# Tuning an antibody against a nucleotidyl transferase domain

Target, a polymerase nucleotidyl transferase domain-containing protein from the Terrabacteria group: MIEEIRRFMRRVGVVHAIFFGSRQRGDNRPHSDLNLVLLDERFAGQKLGRLLPELQEAWKIDLHLELLPSSPEEFEEMQEWNTLAREAAESGLHIDIQEDTNEECDR

Starting antibody Fv, heavy and light variable domains: VH: EVQLVESGAEVKKPGSSVKVSCMASGGSFSILSISWVRQAPGQGLEWMGGIALKFDTTNYAQKFQGRVTITADASTSTVYMELSSLRSEDTAVYYCARGGWNKGVKPGYDPINVWGQGTTVTVSS VL: QSALTQPASLSGSPGQSITISCSGSSSNIGYGNYVSWYQQHPGKAPKLIIYDVSKRPSGVSDRLSGSKSGTTASLTISGLQAEDEADYYCSSLDSNGNTVFGGGTKLTVL

Backbone model:
């Protein structure tokens, strides 16, 4: 699962993500969503409906992906009042990849 | 720190509409969730509806469904609540507030933690 | 009619403890841990004093505490002071995700 998330991150050009929720904890039901925060400055001020079509198309696994694309600054601000953002920040698995211009990208 | 400033008091006739504005400052507008809560004279608090800007979603209490519209203008960092077909029973203070609305998947949303100063709307003939 | 029932008024003397009840149902208070309490002084906007049943926002006195048992939530104020004289509202989410409020309790400190 983590390697599929890293491949997804490379396809969309995001180097910081947070995998969280029941599937990350391992207490999920088989049909549970995969919950993922994507952190990138380019998401600042963007509405979810504007971002999702391209991001969802890059997800190649037959699981429903629940995305929260956010800038790091907006995500920290959201944690002040949003319970899901706090759960992700406090209990989620932070996934970081190195920017790499070579053929490591699996598309 | 987010601050919410509402528009000034309104006096309206029955059958008309009112549109109250709520200007946000001190934070990122695009991630706000805003509720509208009213309080009639000598009465309790009543949730009317809310908007979650990041998710581009709205929800309205059933009592107000069809009469209330909540919208936002990012260029002015302002959320609006419009209540139509006004009656004398709509005389109240109208608050905008951060929080108090769930985006609709599961409850996990934090409570109302920042309040505007309130807008008095008086409906009389 | 409020979906959450509170006593209309309560009173206490300085230094005493009082408890304000908030009775709901399985469709709201019993649904989850989404209970909050608000304090409102005359002419002022409400202020959040308790969230998630028992948590206090920064700056709220530890004299205020919240709890829940079944479908009833409670706010306890210990060491009553004159500044505690206010209206108090409980709040929860219903099964549709809408915010609901109690009818409010006027607390008088005598």
């Amino acid at each position: 699962m983590i390697e599929e998330i890293r491949r997804f991150m490379r396809r969309v050009g995001v180097v910081h993500a947070i995998f969280f929720g029941s599937r990350q904890r391992g207490d999920n039901r088989p049909h549970s969503d995969l919950n993922l925060v994507l952190l990138d400055e380019r998401f600042a001020g963007q509405k979810l409906g504007r971002l999702l079509p391209e991001l969802q198309e890059a997800w190649k696994i037959d699981l429903h992906l629940e995305l929260l694309p956010s800038s790091p600054e907006e995500f920290e601000e959201m944690q002040e009042w949003n319970t899901l953002a706090r759960e992700a920040a406090e209990s989620g698995l932070h996934i970081d990849i190195q920017e790499d211009t070579n053929e490591e990208c699996d598309r | 720190e987010v601050q919410l400033v509402e528009s000034g008091a309104e006096v309206k006739k029955p059958g008309s509409s009112v549109k109250v504005s709520c200007m946000a400052s001190g934070g990122s507008f695009s991630i706000l969730s805003i509720s509208w809560v009213r309080q009639a004279p000598g009465q309790g608090l009543e949730w009317m509806g809310g908007i979650a800007l990041k998710f581009d979603t709205t929800n309205y209490a059933q009592k107000f469904q069809g009469r209330v519209t909540i919208t936002a203008d990012a260029s002015t960092s302002t959320v609006y609540m419009e209540l139509s077909s006004l009656r004398s029973e709509d005389t109240a203070v109208y608050y905008c507030a951060r929080g108090g609305w769930n985006k609709g998947v599961k409850p996990g949303y934090d409570p109302i933690n920042v309040w505007g100063q309130g807008t008095t709307v008086t409906v009389s003939s | 009619q409020s979906a959450l029932t509170q006593p209309a008024s309560l009173s206490g003397s300085p230094g005493q403890s009082i408890t304000i009840s908030c009775s709901g149902s399985s469709s709201n208070i019993g649904y989850g841990n989404y209970v909050s309490w608000y304090q409102q002084h005359p002419g002022k906007a409400p202020k959040l004093i308790i969230y998630d049943v028992s948590k206090r926002p920064s700056g709220v006195s530890d004299r205020l505490s919240g709890s829940k048992s079944g479908t009833t939530a409670s706010l306890t104020i210990s060491g009553l002071q004159a500044e505690d004289e206010a209206d108090y509202y409980c709040s929860s989410l219903d099964s549709n995700g809408n915010t609901v409020f109690g009818g409010g309790t006027k607390l008088t400190v005598l």

The site combines helical residues, including Glu74, Met78 and Trp81, with a strand bearing Leu68 and a loop from Gly45 to Lys47. Initially, heavy CDR-H1 lies against the helical part, CDR-H2 meets the strand and loop, and CDR-H3 reaches target Trp81 and Thr83.

All structures and binding effects here are predicted by computer, not measured in a laboratory. Each step alters the template, meaning the best design so far, and is judged against it. Numbering is sequential along each chain. Antibody residues are marked heavy or light, and unmarked residues belong to the target.

## Step 1

Q: What does heavy I31K + D110E do?

A: Predicted affinity falls, and the template stays. Heavy Ile31 nestles among Glu74, Glu77, Met78 and Trp81, while heavy Asp110 touches Trp81 and hydrogen-bonds to Thr83. The variant cannot be placed reliably, so its contacts are unknown. Lysine's charge may suit the methionine and tryptophan poorly despite the nearby acids.

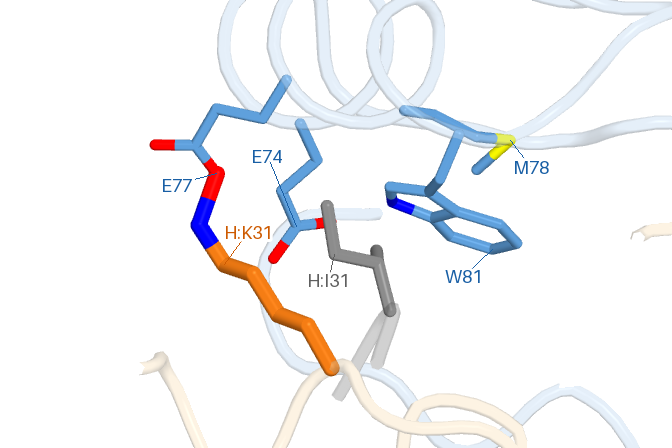
Heavy I31K beside Glu74, Glu77, Met78 and Trp81, with the old side chain gray, the new one orange and target residues blue. Each close-up shows one of several predicted models, with close polar atoms joined by dashes; the discussion ignores those that don't recur across predictions.

## Step 2

Q: How does heavy G108A + P111L fare?

A: It ranks better and becomes the template. Neither original CDR-H3 residue holds a steady contact, nor does heavy Ala108, but heavy Leu111 rests against Trp81. Heavy Trp101 also gains Met78, Trp81 and Asn82, while heavy Ser33 loses Trp81 and heavy Lys54 loses Leu68. Extra nonpolar burial plausibly helps, though neither substitution is tested alone.

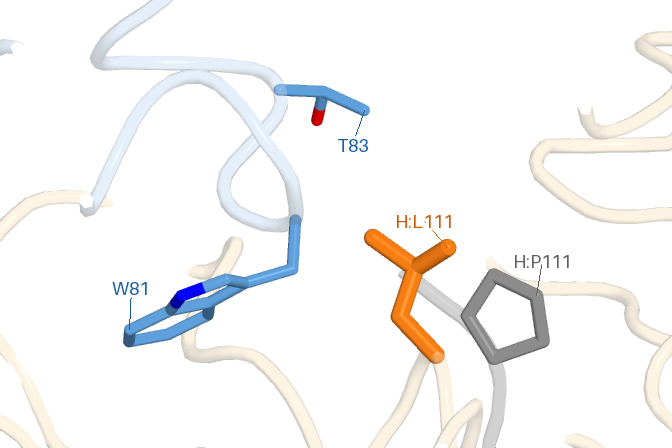
Heavy P111L near Trp81 and Thr83.

## Step 3

Q: What follows from heavy K54L + N102Y?

A: The pair is predicted to be harmful and is dropped. In the template, heavy Lys54 hydrogen-bonds to the backbones of Gln46, Pro69 and Leu48, and heavy Asn102 to Thr83. No trustworthy pose emerges for the variant. Leucine's side chain cannot donate hydrogen bonds, which may contribute.

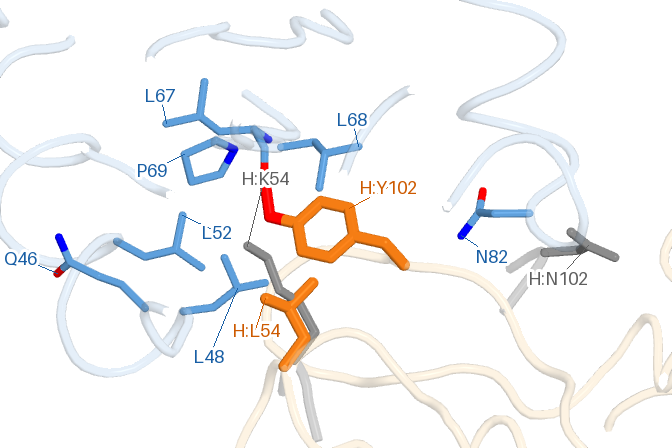
Heavy K54L + N102Y with Gln46, Leu48, Leu68, Pro69 and Asn82.

## Step 4

Q: Where does heavy S30D + L111M lead?

A: To a predicted loss, leaving the template unchanged. Heavy Ser30 touches Gly45 and hydrogen-bonds to Glu74, and heavy Leu111 meets Trp81. The variant's placement is uncertain, but an aspartate beside Glu74 could replace a hydrogen bond with charge repulsion.

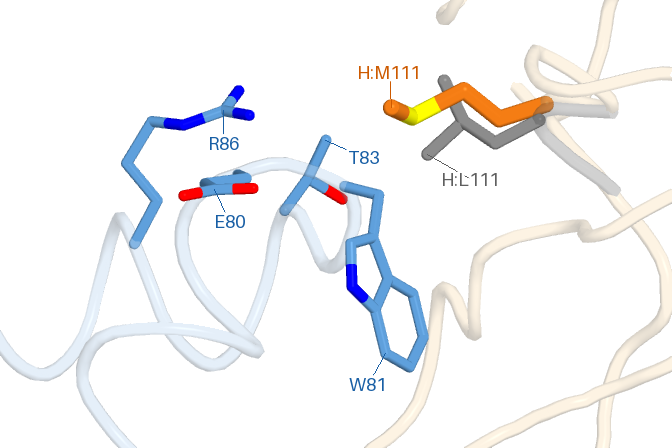
Heavy L111M, overlaid on the earlier pose, near Glu80, Trp81, Thr83 and Arg86.

## Step 5

Q: What is the effect of heavy Y109D + D110E?

A: Predicted affinity rises, and both substitutions carry forward. Heavy position 109 has no steady contact before or after. Heavy Asp110 has none in this template, whereas the longer glutamate hydrogen-bonds to Thr83. Heavy Arg98 gains a salt bridge with Glu80, although heavy Trp101 loses Trp81. Since D110E also appears in step 1, its value seems to depend on the surrounding sequence.

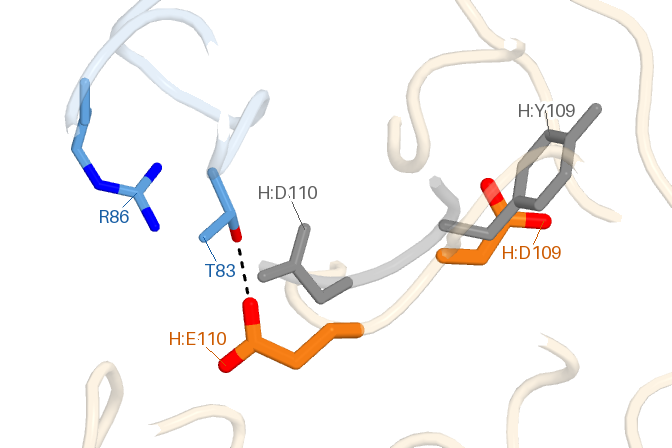
Heavy Y109D + D110E near Thr83 and Arg86, with the old binder overlaid on the new pose.

## Step 6

Q: How does heavy L53A + L111F compare?

A: It ranks far worse and is discarded. Heavy Leu53 only grazes Lys47, while heavy Leu111 lies against Trp81. The new complex is too uncertain to interpret. Alanine might remove support for CDR-H2, or phenylalanine might fit poorly beside the tryptophan.

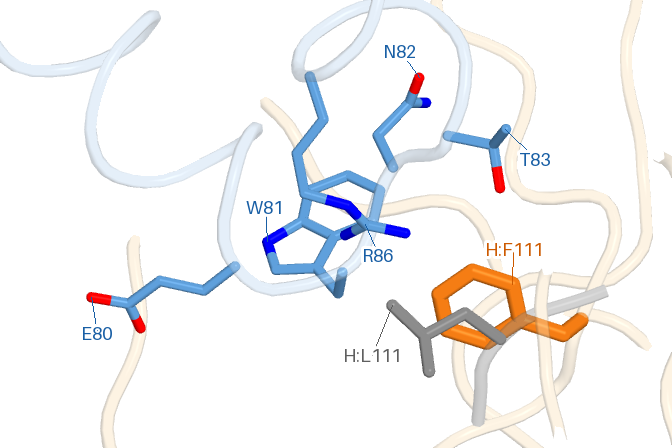
Heavy L111F among Glu80, Trp81, Asn82, Thr83 and Arg86.

## Step 7

Q: What happens with heavy V105N + E110N?

A: A predicted gain makes this the new template. Heavy Asn105 brushes Asp33 and Glu66, where valine had no steady contact, and heavy Asn110 gives up the Thr83 hydrogen bond. Elsewhere, heavy Lys103 forms a salt bridge with Glu66, heavy Leu32 meets Trp81, and heavy Asp109 meets Thr83. The benefit may therefore come indirectly, through a resettled CDR-H3.

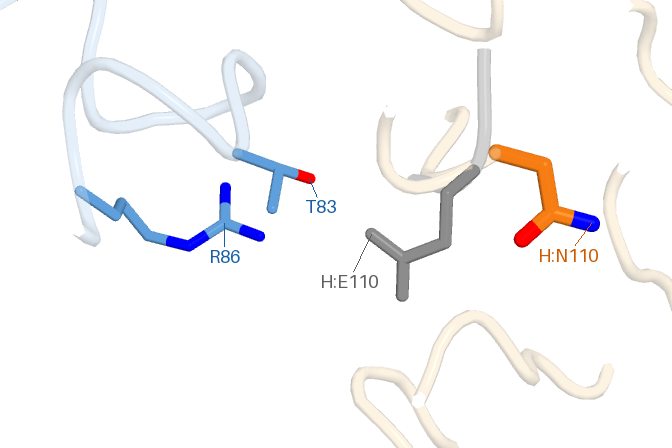
Heavy E110N near Thr83 and Arg86.

## Step 8

Q: What does heavy G27K + light K55L bring?

A: Predicted affinity is much lower, so the template stands. Heavy Lys27 leans on Glu77, which glycine only skimmed, but forms no salt bridge. Light Leu55 loses the lysine's salt bridge with Glu90, and heavy Ser28 loses contacts with Glu74 and Glu77. These losses apparently outweigh new packing by heavy Trp101.

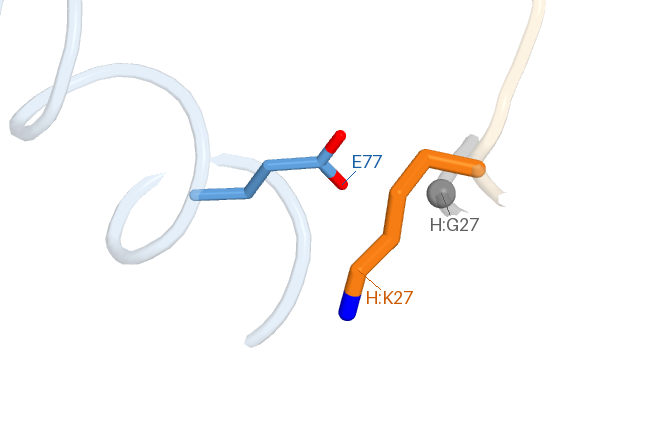
Heavy G27K beside Glu77.

## Step 9

Q: How does light D94N + G97N rank?

A: Far worse, and it is set aside. Neither CDR-L3 position contacts the target steadily, before or after. Heavy Arg98 loses its Glu80 salt bridge and heavy Leu32 leaves Trp81, but the contacts do not explain how the substitutions cause this.

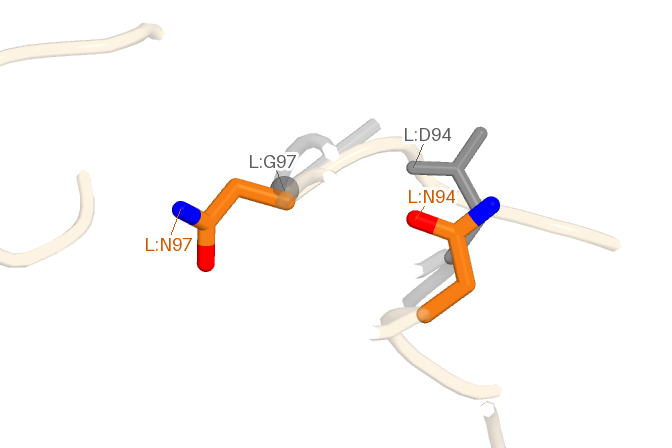
Light D94N + G97N, with no target residue close enough to draw.

## Step 10

Q: What comes of light L93Y + G97N?

A: A large predicted loss, so neither is kept. Light Tyr93 just reaches Thr83, where leucine had no steady contact, and light Asn97 still has none. Heavy Ser28 loses Glu74 and heavy Ser30 loses Gly45. G97N is shared with step 9, suggesting, without proving, that the glycine matters to loop shape.

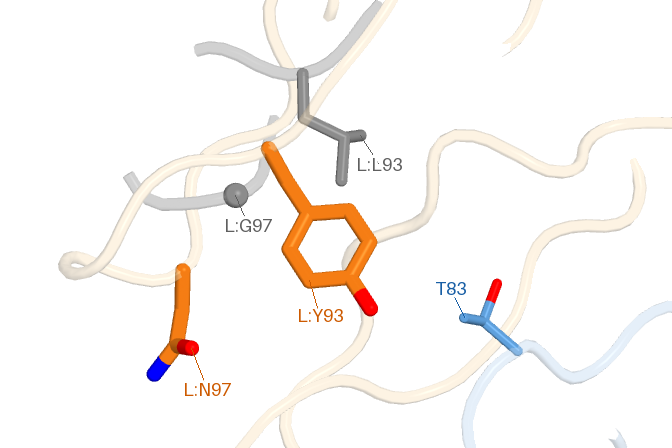
Light L93Y + G97N with Thr83.

## Step 11

Q: What does heavy I31W + A108S change?

A: It is predicted to be very harmful, and the template remains. Heavy Ala108 has no steady contact, whereas heavy Ile31 touches Glu74, Glu77, Met78 and Trp81. As with lysine there, no dependable pose results. The niche may prefer a compact nonpolar side chain.

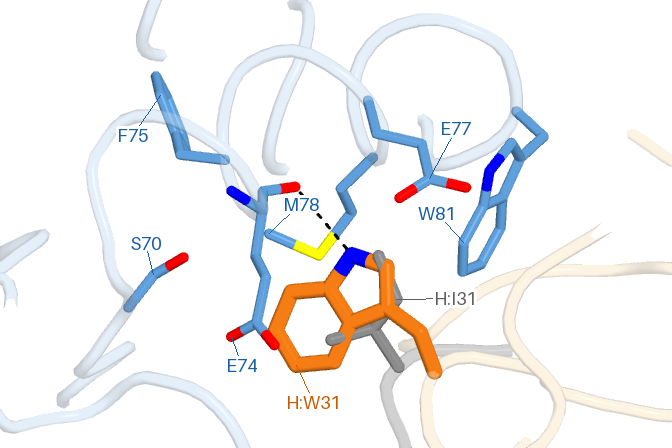
Heavy I31W among Glu74, Phe75, Glu77, Met78 and Trp81.

## Step 12

Q: How does heavy L32W + N102F perform?

A: Predicted affinity is lower, and the pair is dropped. Heavy position 32 trades packing against Trp81 for a hydrogen bond to Glu77. Heavy Phe102 reaches Leu68 and Asn82, where asparagine has no steady contact in this template. However, heavy Ser28 loses Glu74 and heavy Ser30 loses Gly45, so the added bulk may unseat CDR-H1.

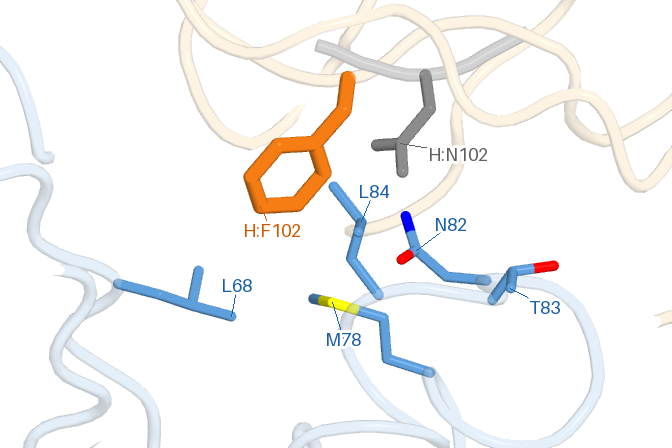
Heavy N102F near Leu68, Met78, Asn82, Thr83 and Leu84.

## Step 13

Q: What results from heavy K54L + L111P?

A: Predicted affinity falls sharply, and the template holds. Heavy Leu54 keeps the backbone bond with Leu48 and touches Leu48 and Met78, but loses lysine's hydrogen bonds to Gln46 and Pro69. Heavy Pro111, like leucine, meets Trp81. The heavy Lys103 salt bridge with Glu66 disappears. Nonpolar packing seems a poor exchange for these polar bonds, though proline may share responsibility.

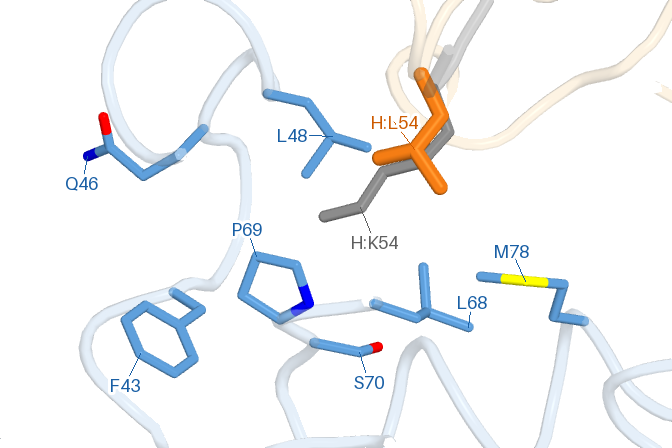
Heavy K54L near Gln46, Leu48, Leu68, Pro69 and Met78.

## Step 14

Q: What does heavy S28Y + S30A do?

A: It ranks much worse and is not retained. Heavy Ser28 hydrogen-bonds to Glu74 and, through its backbone, to Glu77, while heavy Ser30 touches Gly45. The antibody now shifts: heavy Tyr28 merely skims Leu48 and Leu68, heavy Ala30 has no steady contact, and heavy Ile31 and Leu32 leave Trp81. The small serines probably help position CDR-H1.

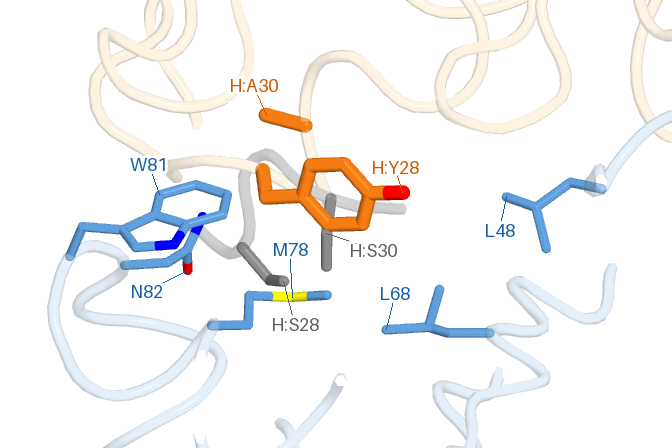
Heavy S28Y + S30A near Leu48, Leu68, Met78 and Trp81, with the old binder overlaid on the new pose.

## Step 15

Q: How does heavy R98K + light Y34R fare?

A: The predicted loss is large, leaving the template in place. Heavy Lys98 keeps Trp81 but loses arginine's salt bridge with Glu80. Light Arg34 presses against Thr83, which tyrosine only brushed, and pairs with Glu87. Heavy Ser28 also loses Glu74. Arginine's reach may matter at heavy 98, since charge alone does not preserve the bridge.

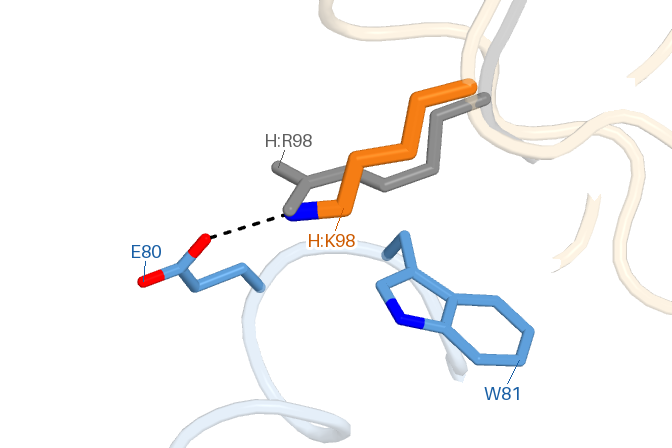
Heavy R98K beside Glu80 and Trp81.

## Step 16

Q: What is the effect of heavy S28A + K54N?

A: Predicted affinity is far lower, and neither substitution is kept. Heavy Ala28 retains the backbone bond to Glu77 but loses Glu74. Heavy Asn54 retains the Leu48 backbone bond but loses those to Gln46 and Pro69. A missing hydroxyl and a shorter reach could each contribute.

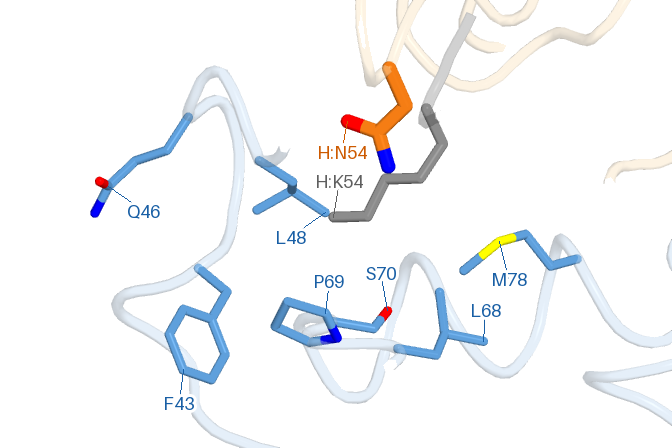
Heavy K54N near Gln46, Leu48, Leu68 and Pro69.

## What this target wants

The best design comes from step 7 and carries heavy V105N + G108A + Y109D + D110N + P111L. It ranks far better than the start, with moderate confidence in its modelled interface.

Final sequence: VH: EVQLVESGAEVKKPGSSVKVSCMASGGSFSILSISWVRQAPGQGLEWMGGIALKFDTTNYAQKFQGRVTITADASTSTVYMELSSLRSEDTAVYYCARGGWNKGNKPADNLINVWGQGTTVTVSS VL: QSALTQPASLSGSPGQSITISCSGSSSNIGYGNYVSWYQQHPGKAPKLIIYDVSKRPSGVSDRLSGSKSGTTASLTISGLQAEDEADYYCSSLDSNGNTVFGGGTKLTVL

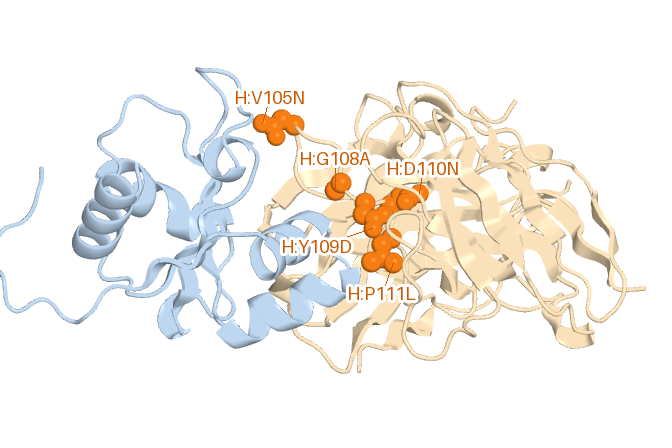
The final complex, with the target pale blue, the binder pale orange and side chains that differ from the start as orange spheres.

The predictions favor compact nonpolar side chains around Trp81, namely heavy Ile31, Leu32 and Leu111, with heavy Phe55 covering Leu48 and Leu68. They favor small serines at heavy 28 and 30, facing Glu74 and Gly45, and a long hydrogen-bond donor, heavy Lys54, reaching the backbones of Gln46 and Pro69.

Complementary charges complete the modelled interface: heavy Arg98 with Glu80, heavy Lys103 with Glu66, heavy Asp56 with Lys47, light Asp52 with Arg86, and light Lys55 with Glu90.

The predictions disfavor bulky aromatics in CDR-H1, replacing heavy Lys54 or light Gly97, and breaking existing salt bridges to gain contacts elsewhere. Because every substitution is tested with a partner, these preferences for individual positions remain inferences.